The target is the CRISPR type III-B/RAMP module-associated protein Cmr5 from a Mycoplasmataceae bacterium.

Target sequence: MSILKAFTGHLMEFAKEIKRVFPEDADLRTGYIFLEGLVKINPKSVILGWKECVNDLYKDQILEGNLDYFINKDYNSDLEGSQNKGKLLKTIDAFRERVRNMGEENKKKSMKYVQNLTKLCSMYFQNNKV

Starting minibinder sequence: NEFNASMSDDQKERFLQIIAELLKKDREETGDDDDDEREEELLSFARAFLSAVDSGGSGSDRAVFRSYFRAFLFLFLLL

Here is the predicted structure of the unmutated complex.
């Protein structure tokens, strides 16, 4: 199994688990549909987006397991120049509410998924840069 | 090369077809058809994302791609 397939498979498992935890959340259902479609058509865009939006910015905090960093982070400066900043801020508020409503076991699972995805992403781009 | 996220016209059409098919399947499985606005919002976001992928050169063009991908990450992955 290639690193890319391991990454997308693990990401799909994570998304399924989040959807399971919040079965009444329609935004998660539609977000899952978007992800499924993108992984089917262009899995490289998914792992590249993860590198540019997650690894390049937050790798150390993720590997330290610092969930509170992300819950409390001010994303206003990160979103400057974004085409739809108002919607992104609303999405961040929904994210924080989901984390607050999550049980401690599900928080640990979520952070482990994110750590594993970040490691797979690092492996993928390390191998392709040699 | 391997960092290129570009999509052919055929891939873009298939992406939108797959999204439409998955939305239909979701509606059939849940029996819920009262969120047409949410489904139109997903299709609109998907089209905007495809446009951002087309502008995927280097530098500032990738900033648009990153913006849409970041919105996608915040929508459903708790990131």
């Amino acid at each position: 199994m290639s690193i890319l397939k391991a990454f997308t498979g693990h990401l799909m498992e994570f998304a399924k688990e989040i959807k399971r935890v919040f079965p009444e959340d329609a935004d998660l259902r539609t977000g899952y549909i978007f992800l499924e479609g993108l992984v089917k058509i262009n899995p490289k865009s998914v792992i590249l987006g993860w590198k540019e939006c997650v690894n390049d910015l937050y790798k150390d905090q993720i590997l330290e397991g610092n969930l509170d960093y992300f819950i409390n982070k001010d994303y206003n400066s990160d979103l400057e120049g974004s085409q739809n900043k108002g919607k992104l801020l609303k999405t961040i508020d929904a994210f924080r509410e989901r984390v607050r409503n999550m049980g401690e076991e599900n928080k640990k699972k979520s952070m482990k998924y994110v750590q594993n995805l970040t490691k797979l992403c690092s492996m993928y781009f390390q191998n392709n840069k040699v | 090369n391997e960092f290129n996220a570009s999509m052919s016209d055929d891939q873009k059409e298939r992406f939108l077809q797959i999204i439409a098919e998955l939305l239909k399947k979701d509606r059939e499985e849940t029996g819920d058809d009262d969120d047409d606005e949410r489904e139109e919002e997903l299709l609109s976001f998907a089209r905007a994302f495809l446009s951002a992928v087309d502008s995927g050169g280097s530098g500032s063009d990738r900033a648009v791609f990153r913006s849409y991908f970041r919105a996608f990450l915040f929508l459903f992955l708790l990131l």

All structures here are computed, so read every effect on binding as a prediction, not a measurement.

In the first trial, what happens when the binder takes L23M in helix 1 and L78P in its C-terminal tail?

Prediction: The modelled interface improves. M23 rests against target I33, just as the leucine does. The tail shifts more: L78 lies against target I18, F95 and M102, whereas P78 meets target V114. Proline restricts the backbone and may settle the tail among these nonpolar residues, but neither replacement is tested alone, so the credit cannot be divided. Both are carried forward.

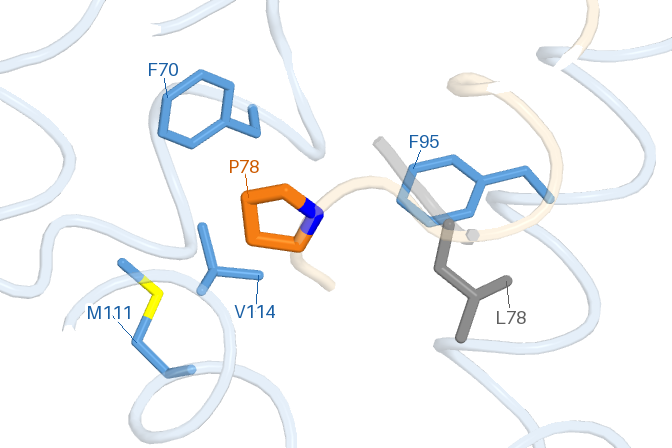
L78P near target F70, F95, M111 and V114, with the old binder overlaid on the new pose (old side chain gray, new one orange, target residues blue). Throughout, dashed lines are the polar contacts of just the one model drawn; only those that persist from model to model count as bonds in the text.

What does L77F, next to the new proline, do to the best design so far?

Prediction: Computed binding stays about the same. Binder L77 only grazes target F95, while F77 lies against target F14 and V114. An aromatic ring suits such nonpolar neighbours, yet the added contact brings no clear benefit. Leucine stays.

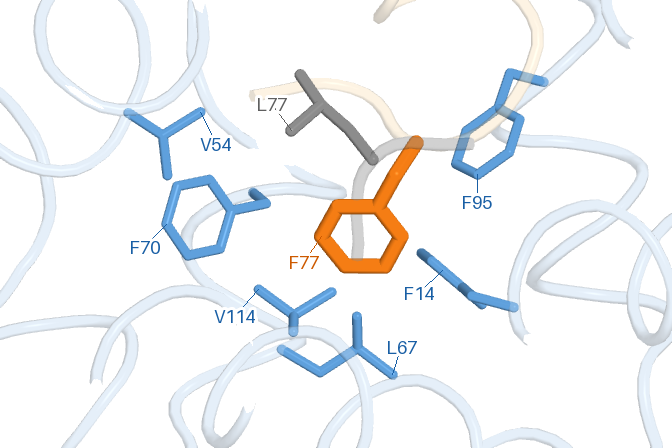
L77F among target F14, V54, L67, F70, F95 and V114.

How does the binder fare with N4Y and A5H in its N-terminal loop?

Prediction: This variant is expected to be a weaker binder than the best design so far. Binder N4 brushes target K44, and Y4 only brushes target L48. A5 touches target S45 and forms a backbone hydrogen bond to target N42; H5 gives up both and leans on target K44. Binder E2 also leaves target Y124 and N128. The loop may be less well anchored, though either replacement could be responsible. Neither is kept.

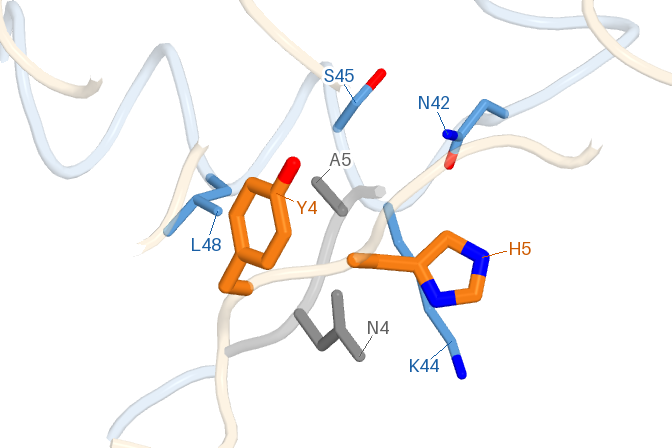
N4Y and A5H beside target N42, K44, S45 and L48.

What follows from combining F45A in helix 2 with F69W in helix 3?

Prediction: Computed binding goes down. Binder F45 presses against target F34, and alanine is too short to hold that contact. W69 retains the phenylalanine's neighbours, target V46, G49 and C53, and also reaches target L38. Lost nonpolar packing at position 45 is a plausible cause, but the bulkier tryptophan could also fit poorly. The pair is set aside.

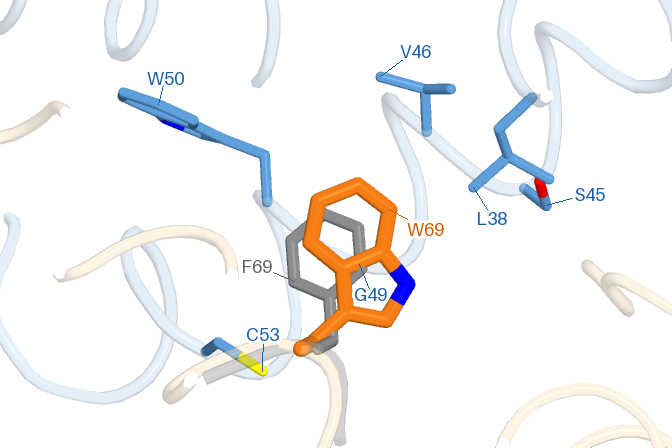
F69W with target L38, S45, V46, G49, W50 and C53.

Suppose the next trial brings M7K to the N-terminal loop and E41G to helix 2. What then?

Prediction: The result is a poorer predicted binder. Binder M7 sits against target I41 and N42, while K7 finds no stable partner. E41 has only a marginal contact with target K87, and G41 has no lasting one. Lysine puts a charge where a nonpolar side chain fits, and glycine tends to loosen helices, so either could contribute. Both are dropped.

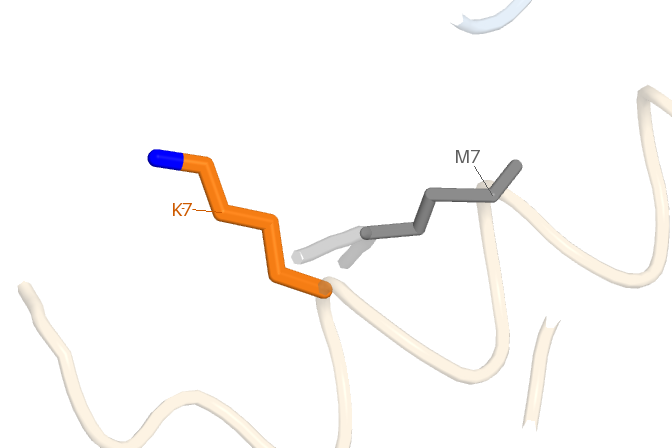
M7K, with the old binder overlaid on the new pose and no target residue near enough to draw.

What is the effect of F15L in helix 1 together with L79V at the binder's C-terminus?

Prediction: The modelled interface deteriorates. Binder F15 spans target F34, G37, L38 and I41; the smaller leucine no longer reaches F34. Binder I19 also loses target I33 and F34. In the tail, L79 touches target L67 and S110, whereas V79 sits by target V54, I62 and F70. Thinner coverage of F34 may be the cost, although the two replacements are not separated. Neither is adopted.

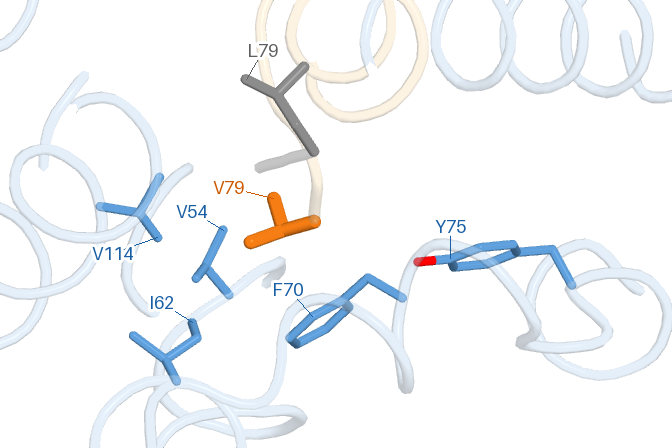
L79V near target V54, I62, F70, Y75 and V114, with the old binder overlaid on the new pose.

Where does F69Q alone, in helix 3, leave the binder?

Prediction: Predicted binding is reduced. Binder F69 covers target V46, G49 and C53, where the glycine leaves room for a flat ring. Q69 merely skims target G49, E52 and C53, and binder R62 loses its salt bridge to target E52. A flexible, polar amide is probably a poor match for this largely nonpolar surface. Phenylalanine remains.

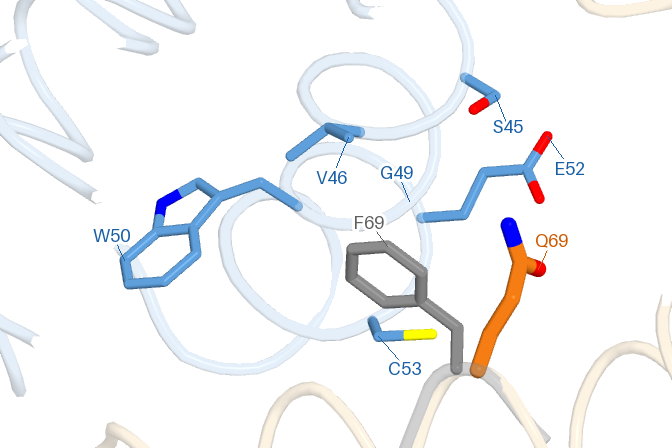
F69Q alongside target S45, V46, G49, W50, E52 and C53.

What happens with D26H in helix 1 and A46D in helix 2?

Prediction: Computed binding goes down sharply. Binder D26 forms a salt bridge with target R29 and touches target I33. H26 lies against both, but the salt bridge is gone. Position 46 only grazes target F34 before and after, yet aspartate brings a negative charge close to that nonpolar ring. The broken ion pair and the poorly placed charge are both plausible causes. The best design so far stands.

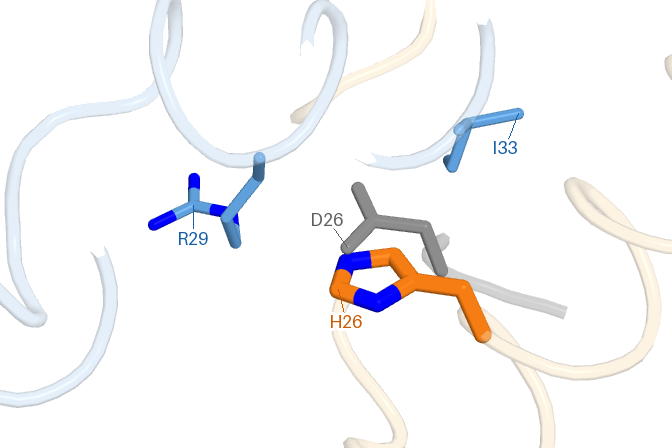
D26H next to target R29 and I33.

How do E2I in the N-terminal loop and R38Q in helix 2 change the picture?

Prediction: This variant is expected to be a much weaker binder. Binder E2 lies along target Y124, F125 and N128, whereas I2 hardly reaches target L48, and binder F3 leaves target F125 too. Binder R38 touches target A26 and hydrogen-bonds to target T30; Q38 has only faint contact there. Removing the arginine's positive charge from the vicinity of target R29 apparently does not offset losses at these two sites, whose separate shares are unknown. Neither replacement is kept.

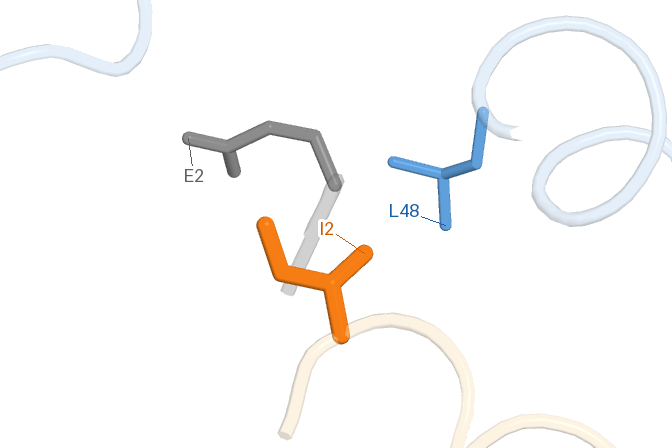
E2I near target L48, with the old binder overlaid on the new pose.

Back in the N-terminal loop, what does A5I do on its own?

Prediction: The variant is a better predicted binder. Like alanine, I5 touches target S45 and keeps the backbone hydrogen bond to target N42, but it also reaches target K44 and L48. Binder F3 and R62 now meet L48 as well. The branched, nonpolar side chain seems to add packing while preserving an anchor that the histidine variant loses. A5I joins L23M and L78P in the best design so far.

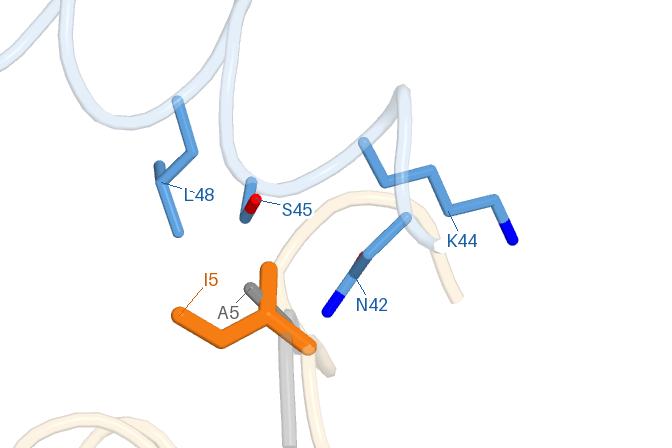
A5I with target N42, K44, S45 and L48.

What comes of R66K in helix 3?

Prediction: Computed binding goes down. Both side chains lie against target E52 and C53, but only arginine forms a salt bridge with E52. Its longer reach and broad guanidinium group probably give a geometry that lysine misses despite the same charge. The binder's N-terminal loop also rearranges, with I5 losing its hydrogen bond to target N42. Arginine stays.

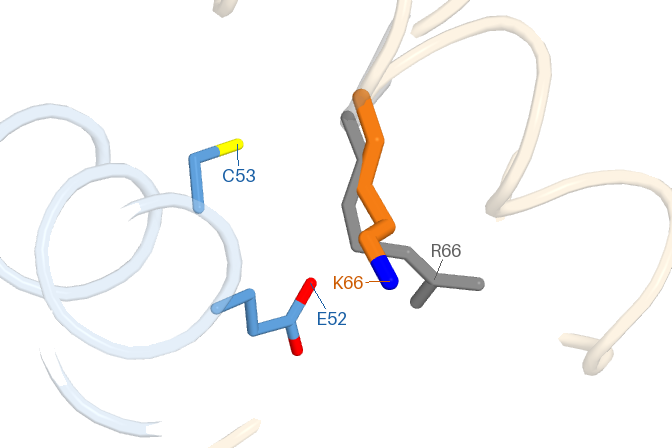
R66K beside target E52 and C53.

With I5 now in place, how does the binder respond to L77F?

Prediction: Predicted binding is essentially unchanged. In this model, binder L77 already nestles against target F14, W50 and V114. F77 retains F14 and W50 and exchanges V114 for target L11. Both trials of this replacement suggest that the site accepts either large nonpolar side chain. Leucine is retained.

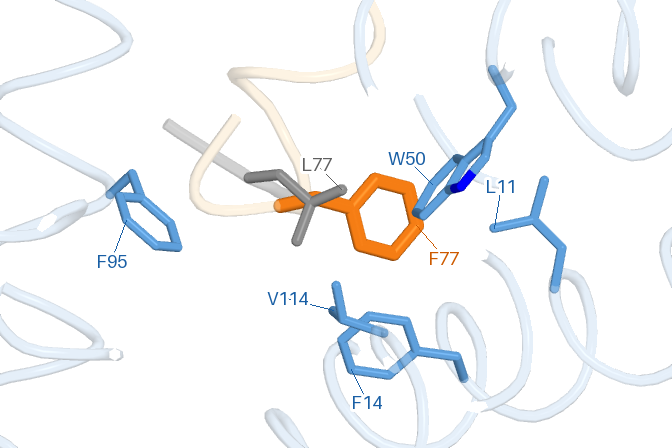
L77F among target L11, F14, W50, F95 and V114.

And what about F3Y, near the binder's N-terminus?

Prediction: The modelled interface is about as good as before. Binder F3 and Y3 both rest against target L48, K51 and F125. The shared ring presumably does the work, while the added hydroxyl makes no new hydrogen bond to the target. The replacement is not carried forward.

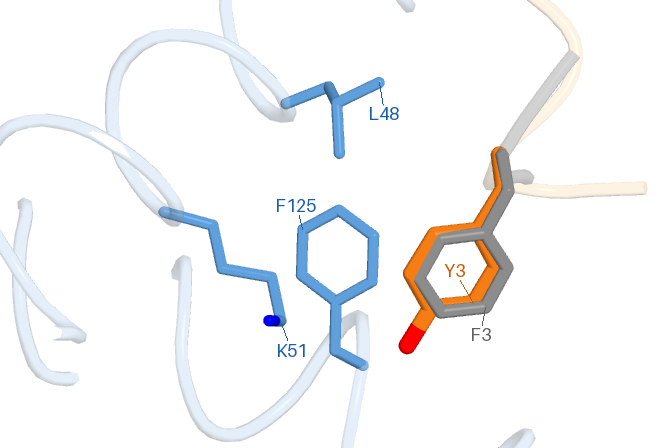
F3Y against target L48, K51 and F125.

How does the pair F15L and L79V fare in the design that carries I5?

Prediction: Predicted binding is reduced. Binder L15 again falls short of target F34. This time V79 keeps the leucine's contacts with target V54, Y58 and F70 and adds target I62, while binder I5 loses its hold on target N42 and K44. Both trials of the pair lose the contact between position 15 and F34, which casts suspicion on F15L without isolating it. Neither replacement is adopted.

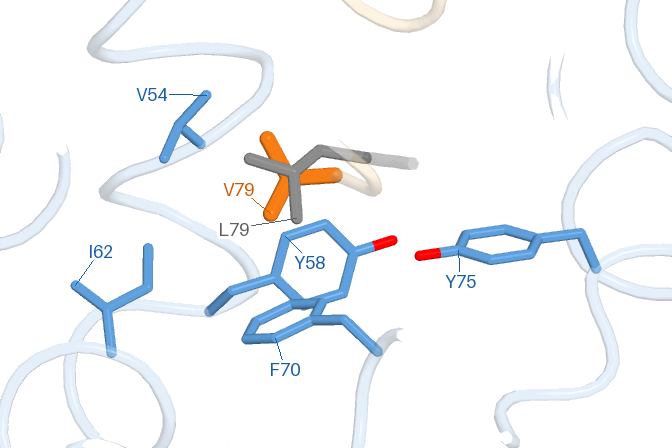
L79V with target V54, Y58, I62, F70 and Y75.

What does the single replacement F49K in helix 2 do?

Prediction: It gives a far poorer predicted binder. Binder F49 lies against target F34 and L38. The lysine variant cannot be placed on the target with confidence, so its contacts are unknown. A likely explanation is that a charged side chain is costly to bury in this nonpolar patch, and it may also disturb packing between the binder's own helices. F49 stays.

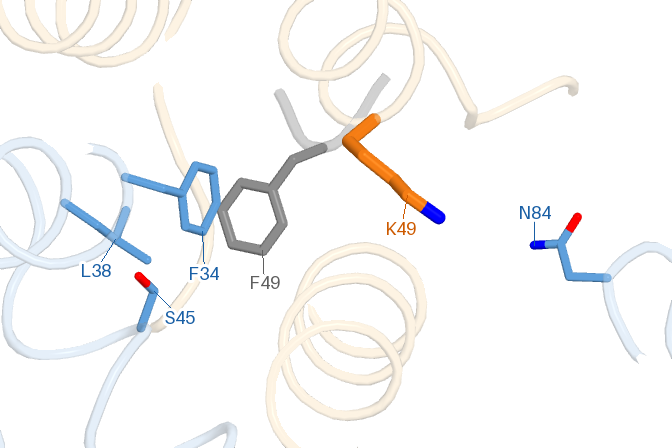
F49K near target F34, L38, S45 and N84, with the variant laid onto the earlier design's pose.

Returning to helix 3, what is the outcome of F69H?

Prediction: The modelled interface deteriorates. Binder H69 keeps contact with target C53 but loses V46 and G49, and binder F65 slips off target S45. Histidine offers a ring, but a smaller and more polar one. Together with the glutamine result, this suggests a need for nonpolar coverage, while the tryptophan pair gives no evidence that more bulk helps. Phenylalanine is kept.

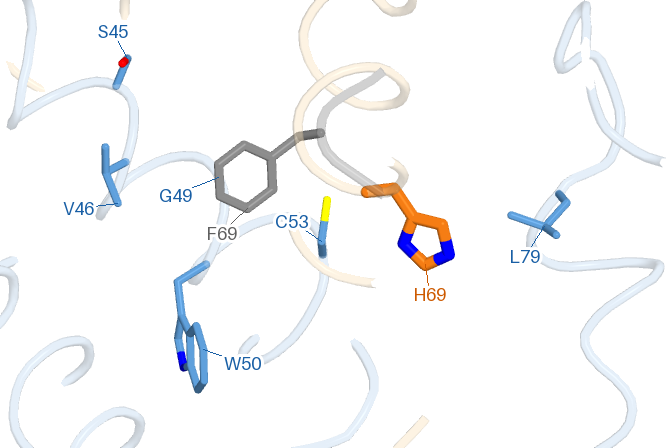
F69H with target S45, V46, G49, W50, C53 and L79.

What happens when N1S at the binder's N-terminus accompanies F74A in helix 3?

Prediction: Computed binding hardly moves. Binder N1 only brushes target K44, and S1 has no persistent contact. F74 sits against target L88, T91 and I92, which A74 scarcely reaches. The contacts do not readily explain why losing this ring costs so little, although binder F3 and F65 gain contacts elsewhere. Neither replacement is carried forward.

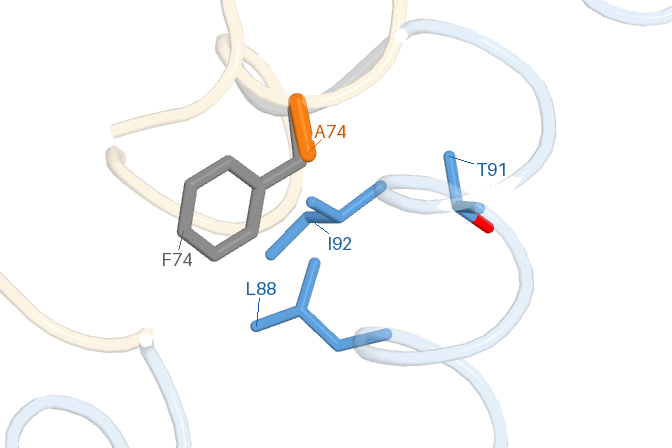
F74A beside target L88, T91 and I92.

The best design overall carries A5I, L23M and L78P. It is expected to be a much stronger binder than the starting design, and its interface is modelled with confidence.

Final sequence: NEFNISMSDDQKERFLQIIAELMKKDREETGDDDDDEREEELLSFARAFLSAVDSGGSGSDRAVFRSYFRAFLFLFLPL

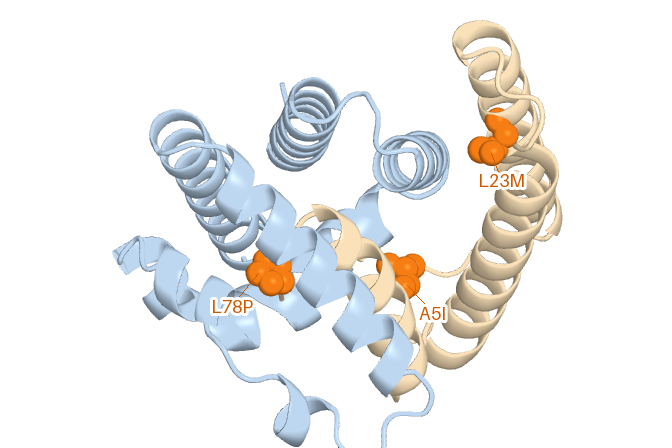
The whole final complex, with the target pale blue, the binder pale orange and the side chains that differ from the start as orange spheres.

What, then, does this target want from a binder? The predictions favor broad nonpolar coverage of target I33, F34, L38 and I41, with binder F15, F45 and F49 gathered around F34, and binder F69 over target V46, G49 and C53. Single replacements support phenylalanine at 49 and 69; the evidence at 15 and 45 comes only from pairs.

Among charged residues, they favor binder R66 paired with target E52 and, less certainly, D26 paired with target R29, along with keeping E2 and R38. The binder's N-terminal loop does best with isoleucine at 5, which packs against target K44, S45 and L48 while its backbone bonds to target N42. M23 and P78 are favored together, with the tail ending against target V54, Y58, F70, Y75 and F95. There is latitude for tyrosine at binder position 3, phenylalanine at 77 and, at least alongside N1S, alanine at 74.

The predictions argue against placing charge beside target F34, putting polar side chains at binder position 69, and trading the arginine at 66 for lysine. More tentatively, they disfavor shrinking the binder's rings at 15 and 45 or replacing its M7 with a charged residue.